# Nanobody substitutions against a DUF1659 domain-containing protein

Target, a DUF1659 domain-containing protein from Eubacteriales: MSINSTHAETAMVVRYQTGLNAEGLPLTRQKSLAKVKESAAIEEVYAVATALFSLLEYPIVEIRRNSSYILTEE

Starting nanobody, numbered sequentially along the chain: EVQLVESGGGLVQPGRSLTLSCAASGFTVSSNVMGWYRQAPGKQRELVALIFRSLIVYADSVKGRFTISRDNAKNSIYLQMNSLRPEDTALYYCAKHDPLRIGGPSRDNVYWGQGTQVTVSS

Computed backbone of the complex, before any changes:
Amino acid sequence: MSINSTHAETAMVVRYQTGLNAEGLPLTRQKSLAKVKESAAIEEVYAVATALFSLLEYPIVEIRRNSSYILTEE
Amino acid sequence: EVQLVESGGGLVQPGRSLTLSCAASGFTVSSNVMGWYRQAPGKQRELVALIFRSLIVYADSVKGRFTISRDNAKNSIYLQMNSLRPEDTALYYCAKHDPLRIGGPSRDNVYWGQGTQVTVSS
Repeated sequence: MSINSTHAETAMVVRYQTGLNAEGLPLTRQKSLAKVKESAAIEEVYAVATALFSLLEYPIVEIRRNSSYILTEE
Repeated sequence: EVQLVESGGGLVQPGRSLTLSCAASGFTVSSNVMGWYRQAPGKQRELVALIFRSLIVYADSVKGRFTISRDNAKNSIYLQMNSLRPEDTALYYCAKHDPLRIGGPSRDNVYWGQGTQVTVSS
């Protein structure tokens, strides 16, 4: 039995701070931004994700590139 | 000094096409995140498209109809707008983004042109 993995999509995701929790630690939320090619260079993803978030007032905590794959039996 | 000059706007009928141009000076478009934004009356300015090196991103509302491009020799970016709709009516701005630094205060330096008006009406 052989299993194939096929790329479905890659998304740029930003985690941003909306406040503090009861312990004084950052309260954060996540927003999925535009979809990009699996092969998009990480420097390009970083620069574009920060630009996409530029009109919002919330601080960025982290930037992720999330990829998903479909697994099928061959 | 950073300058951005948009042109190519106008009044067109739905379903028609326009090409917007943005001539840049004071910096190199190929080395920066460049974009098109638009602002309709009474609404907030919204993203249309961004380009950086080989990465291009479009707002969902314009995918498949609009194409951003860059001509490094002319230090310019363009927006080809096809299948225009009345909801595309807005003042269109060219933008240059300076990098945002993670961990610091949330802010971004965005340099704007004066805008070029696109009106889509029957």

All structures and binding effects were computed rather than measured, and they may be mistaken.

## V33Y/G103E

V33Y/G103E gave a large predicted loss. Binder Val33 in CDR1 had rested on the target's helical Ala47 and Ala51, while Gly103 in CDR3 had grazed target Ile60. The variant could not be placed reliably on the target. Tyrosine may have crowded the helix, but the two substitutions were not separated.

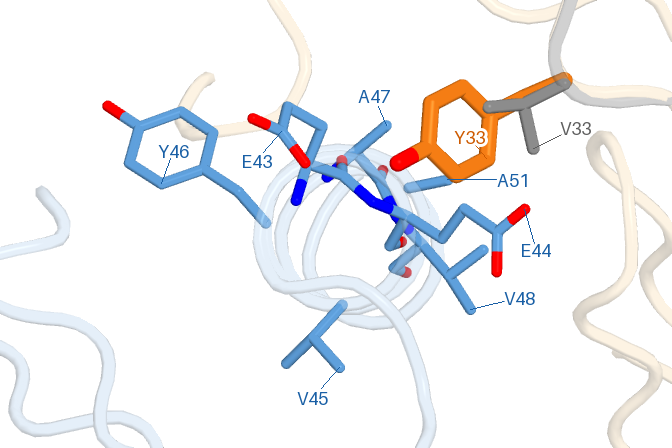
V33Y overlaid on the parent pose, with the old side chain gray, the new one orange and target residues, including Ala47, Val48 and Ala51, blue. Throughout, dashed lines are the polar contacts of just the one model drawn; some don't hold up in repeat predictions, and the text doesn't count them.

## F52Y/S106R

F52Y/S106R was predicted to be harmless but no improvement, so the parent sequence stayed. In CDR2, Tyr52 lay against target Glu44 and Ala47 as phenylalanine had, suggesting that the hydroxyl added little. In CDR3, Arg106 exchanged serine's contact with target Pro59 for packing against target Ser54 and Ile60.

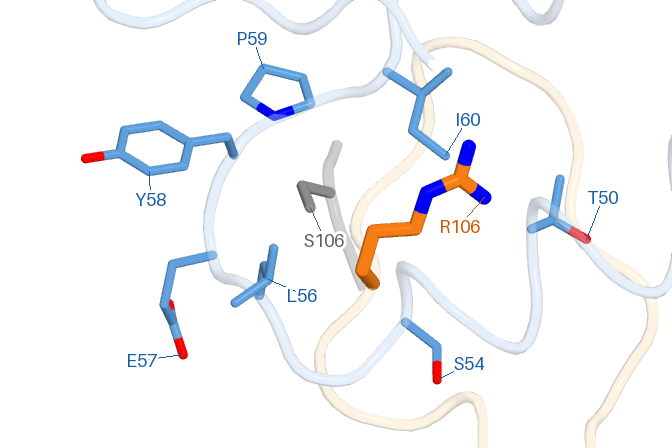
S106R beside target Ser54, Pro59 and Ile60.

## L55Y

L55Y was computed to be strongly unfavorable. The binder's Leu55 in CDR2 had nestled among target Val36, Glu44, Val45 and Val48, and with tyrosine no dependable binding pose emerged. This valine-rich patch probably suited a compact aliphatic side chain better than a long ring with a polar tip.

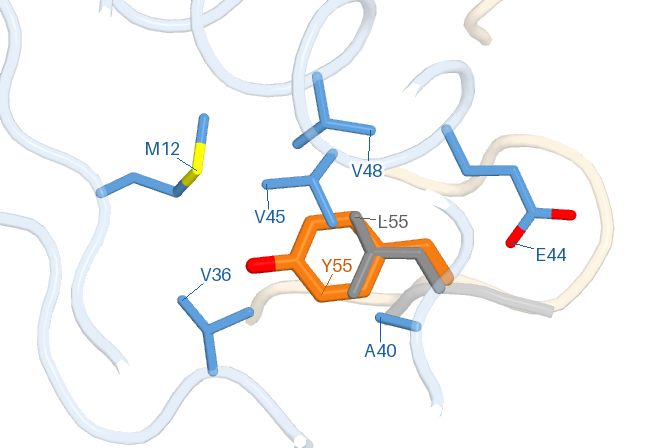
L55Y among target Val36, Glu44, Val45 and Val48.

## V33F

On its own, V33F was predicted to be very harmful. Binder Val33 had sat against target Ala47 and Ala51, whereas phenylalanine left the complex uncertain. Alanines let a neighboring surface come very close to a helix, so lack of room could explain both aromatic variants at this position.

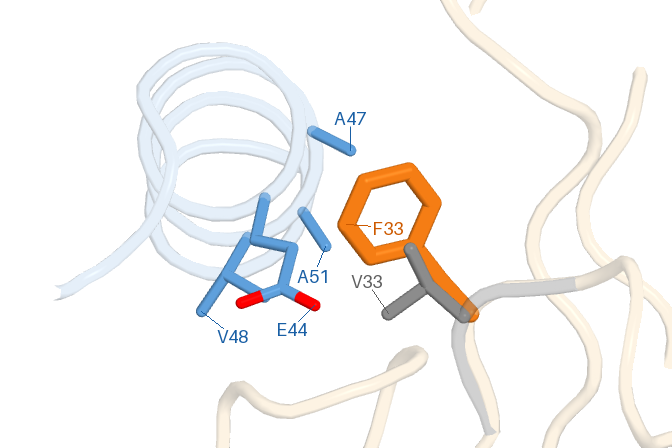
V33F overlaid on the parent pose near target Ala47, Val48 and Ala51.

## F52G/L100V

F52G/L100V brought a predicted gain and became the parent sequence. Without the ring that had covered target Glu44 and Ala47, binder Gly52 only brushed Glu44. Val100 in CDR3 kept leucine's contact with target Thr50.

Elsewhere, binder Val33 moved from target Ala51 to Val48. In the framework, Tyr37 gained a hydrogen bond to target Ser54 and Arg45 met target Leu55, while Leu47 left target Leu52. Binder Arg53 stopped packing against target Glu44. Removing the ring may have let the nanobody settle differently along the helix, although neither substitution was tested alone.

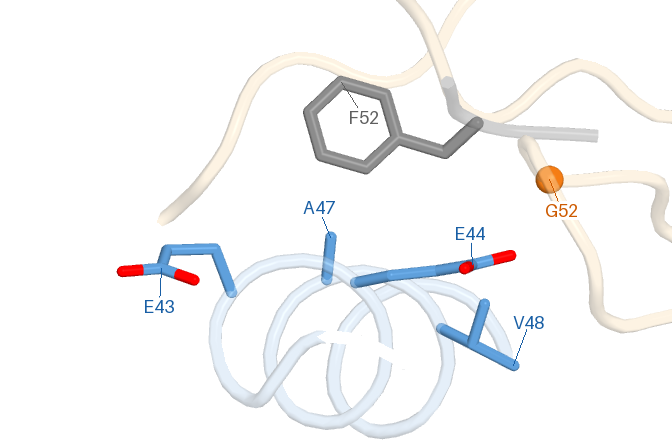
F52G beside target Glu44, Ala47 and Val48.

## G52N

G52N was computed to be unfavorable. Binder Asn52 made only glancing contact with target Glu44, Ala47 and Val48. Binder Val33 returned from target Val48 to Ala51, and the newly gained framework contacts of Tyr37 and Arg45 disappeared. Binder Val57 picked up target Ala34 and binder His97 hydrogen-bonded to target Ser54, apparently without compensating. Even a modest side chain here seemed to undo the arrangement that glycine allowed.

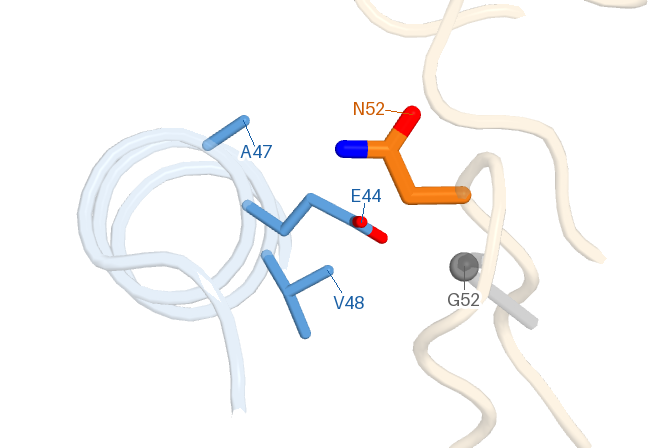
G52N facing target Glu44, Ala47 and Val48.

## R53Q/V110I

R53Q/V110I was predicted to be helpful, and both substitutions were carried forward. Gln53 in CDR2 retained arginine's backbone hydrogen bond to target Glu44, an interaction that needs no positive charge. In CDR3, Val110 had skimmed target Ser54, and the larger isoleucine also skimmed target Leu55. Binder Val100 lost contact with target Thr50. These small shifts did not explain the gain.

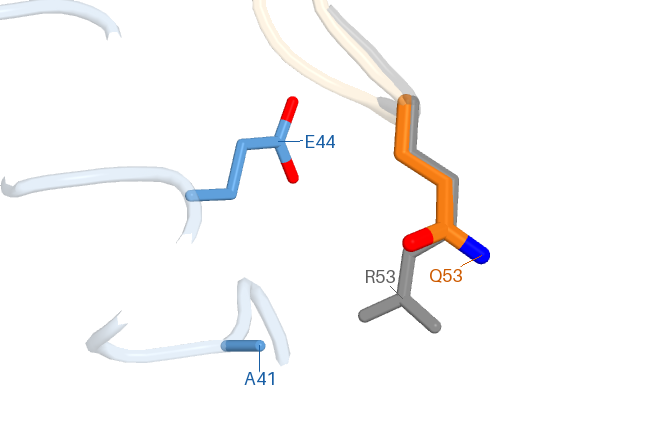
R53Q near target Ala41 and Glu44.

## S54Y

A predicted loss followed from S54Y. The binder's Ser54 in CDR2 had hydrogen-bonded to target Glu44 through both backbone and side chain. Tyrosine kept only the backbone bond and spread over target Ser39, Ala40, Ala41 and Glu44. Binder Leu55 no longer packed against target Glu44, while binder Arg107 reached target Leu55. The broader contact probably could not replace a short hydroxyl well placed beside the carboxylate.

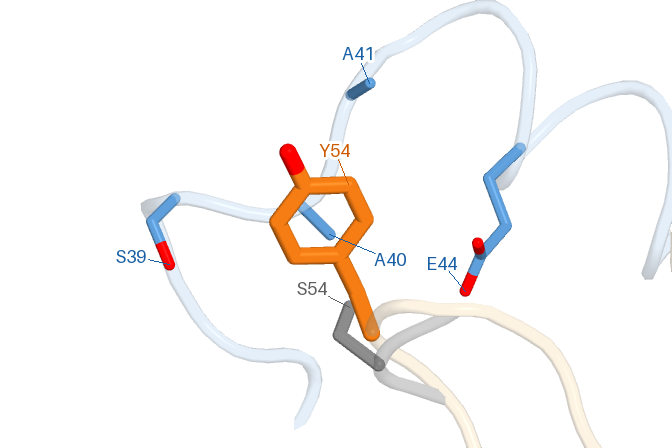
S54Y alongside target Ser39, Ala40, Ala41 and Glu44.

## L55R/D108L

L55R/D108L was computed to be highly unfavorable, and no trustworthy complex was obtained. Binder Leu55 had occupied the valine patch and made a backbone hydrogen bond to target Glu44. Asp108 in CDR3 had contacted target Thr50 and Ser54 and hydrogen-bonded to the backbone of target Ala51. A charge among the valines was a plausible cause, though losing the aspartate could have contributed.

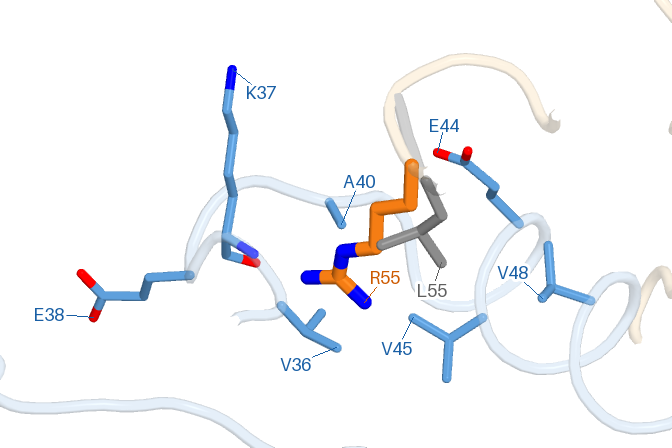
L55R overlaid on the parent pose near target Val36, Glu44, Val45 and Val48.

## L50F/G52P

For L50F/G52P, the predicted loss was large. In CDR2, Leu50 had leaned on target Ala51 and Leu52, and Gly52 had just reached target Glu44. The variant's position on the target was unresolved. Phenylalanine may have been too bulky, or proline may have distorted a backbone that glycine left flexible.

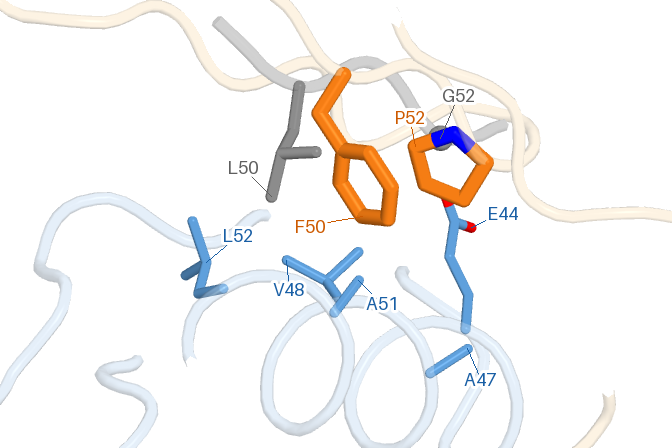
L50F and G52P with target Glu44, Val48, Ala51 and Leu52.

## H97N

H97N was computed to be neutral and was not adopted. Asn97 in CDR3 touched target Ala51 as histidine had, while binder Leu47 and Val100 regained target Leu52 and Thr50, respectively. The imidazole ring appeared dispensable when a smaller polar group replaced it.

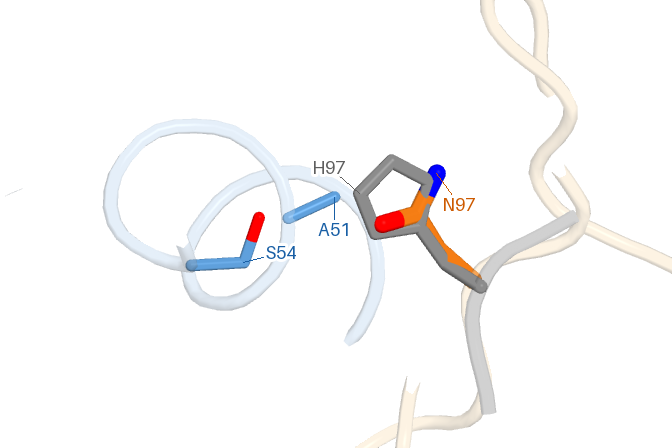
H97N next to target Ala51 and Ser54.

## H97Y/R107K

H97Y/R107K was predicted to be harmful. Binder Tyr97 extended histidine's packing from target Ala51 to Thr50 and Ser54, and hydrogen-bonded to the Thr50 backbone. Also in CDR3, Arg107 had pressed against target Ser54, whereas lysine only grazed target Ser54 and Leu55. Binder Ile110 made firmer contact with target Leu55. The larger ring or the loss of arginine's packing may have outweighed the added contacts.

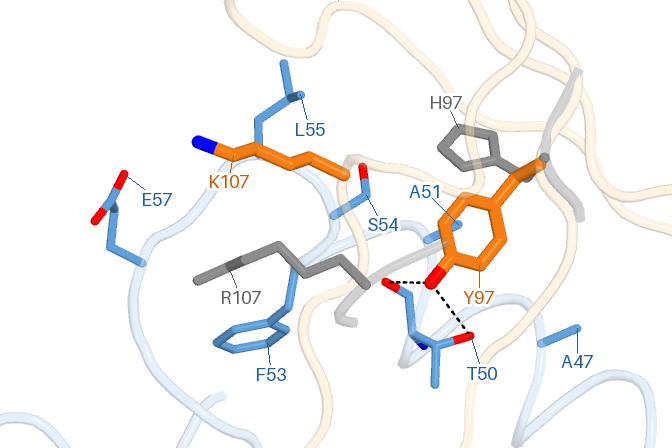
H97Y and R107K near target Thr50, Ala51, Ser54 and Leu55.

## L55K/R107I

L55K/R107I produced a steep predicted loss. It replaced binder Leu55 in the valine patch and binder Arg107 beside target Ser54, leaving no reliable pose to inspect. As with arginine at position 55, the cost of burying a charge was a likely reason, although R107I could not be excluded.

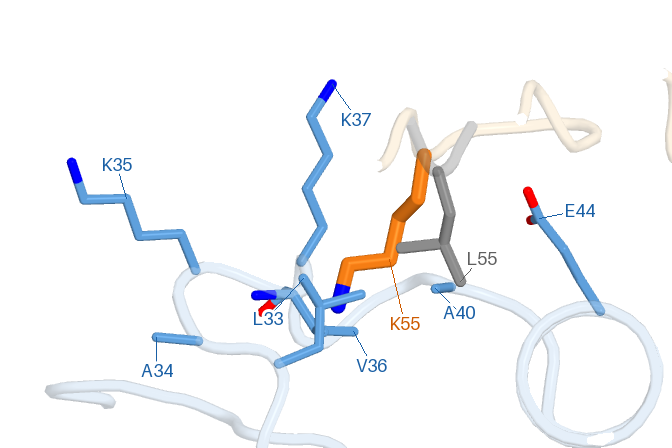
L55K overlaid on the parent pose near target Leu33, Val36, Ala40 and Glu44.

## I102W/D108N

I102W/D108N made essentially no predicted difference, and the parent sequence was retained. In CDR3, Ile102 had lain against target Tyr46, and Asp108 had engaged target Thr50, Ala51 and Ser54. Neither replacement held a consistent contact, though binder Val100 recovered target Thr50. This suggested that these two CDR3 side chains were not essential anchors.

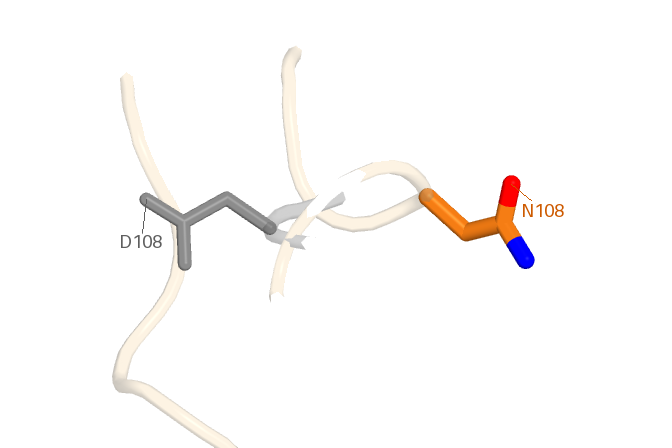
D108N with the parent binder overlaid on the variant's pose and no target residue near enough to draw.

## Q53Y/H97F

Q53Y/H97F was computed to be unfavorable. Binder Tyr53 kept the backbone hydrogen bond to target Glu44 and added packing against it. Binder Phe97 reached target Ser54 as well as Ala51, and binder Val100 and Ile110 settled against target Thr50 and Ser54, respectively. The contacts did not account for the loss, but both variants with a six-membered ring at position 97 fared worse, hinting at a size limit.

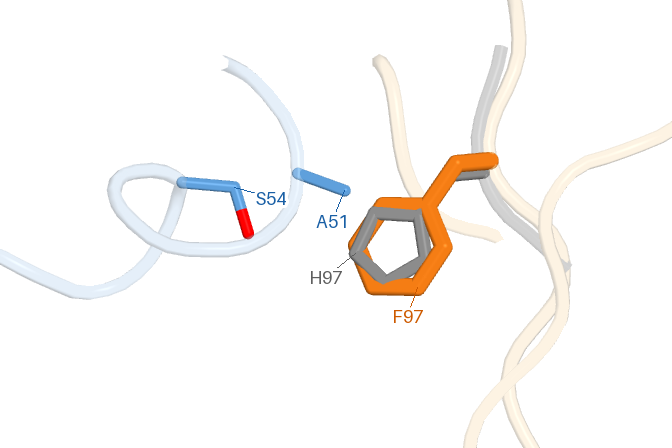
H97F beside target Ala51 and Ser54.

## L55I

L55I was computed to be favorable and was kept. Like leucine, binder Ile55 fitted among target Val36, Glu44, Val45 and Val48, with a backbone hydrogen bond to Glu44. Binder Val100 regained target Thr50. Since position 55 kept the same partners, the benefit may have come from shape: isoleucine is equally large and similarly nonpolar, but branches nearer the backbone.

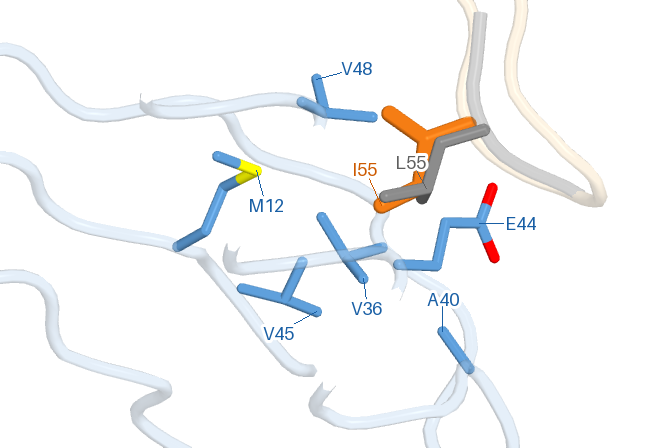
L55I among target Met12, Val36, Glu44, Val45 and Val48.

## F52G/R53Q/L55I/L100V/V110I

The best design carried these five substitutions, a large predicted gain over the start: EVQLVESGGGLVQPGRSLTLSCAASGFTVSSNVMGWYRQAPGKQRELVALIGQSIIVYADSVKGRFTISRDNAKNSIYLQMNSLRPEDTALYYCAKHDPVRIGGPSRDNIYWGQGTQVTVSS

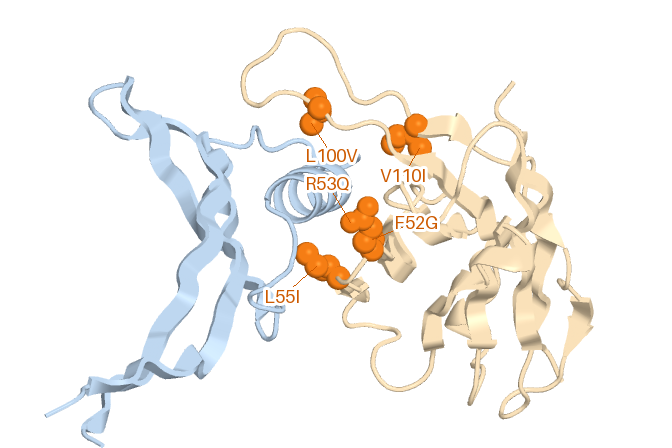
The final complex, with the target pale blue, the binder pale orange and the side chains that differ from the start as orange spheres.

## What the predictions favored

The predictions favored a close fit along the target's helical surface from Glu44 to Leu55, anchored by CDR2. Binder position 55 called for a branched aliphatic side chain, preferably isoleucine, against target Val36, Val45 and Val48. Target Glu44 was held by the binder's Ser54 hydroxyl and the backbone of positions 53 to 55, and glycine was the preferred neighbor at position 52.

Farther along, moderately sized binder residues covered the helix: Val33 on target Ala47 and Val48, Leu50 on target Ala51 and Leu52, histidine or asparagine at 97 on target Ala51, and Val100 on target Thr50. Framework Tyr37, Arg45 and Trp112 gathered around target Leu55. Binder Ile102 reached target Tyr46, Ile60, Val61 and Ile63, though its position had tolerated change in an earlier parent.

The predictions argued against phenylalanine at binder position 33, asparagine at 52, and tyrosine at 54 or 55. Paired substitutions also cast doubt, less conclusively, on charge at 55, proline at 52, tyrosine at 33, and large aromatic rings at 50 and 97. Compact, well-fitted side chains generally did better here than larger ones, even when those touched more of the target.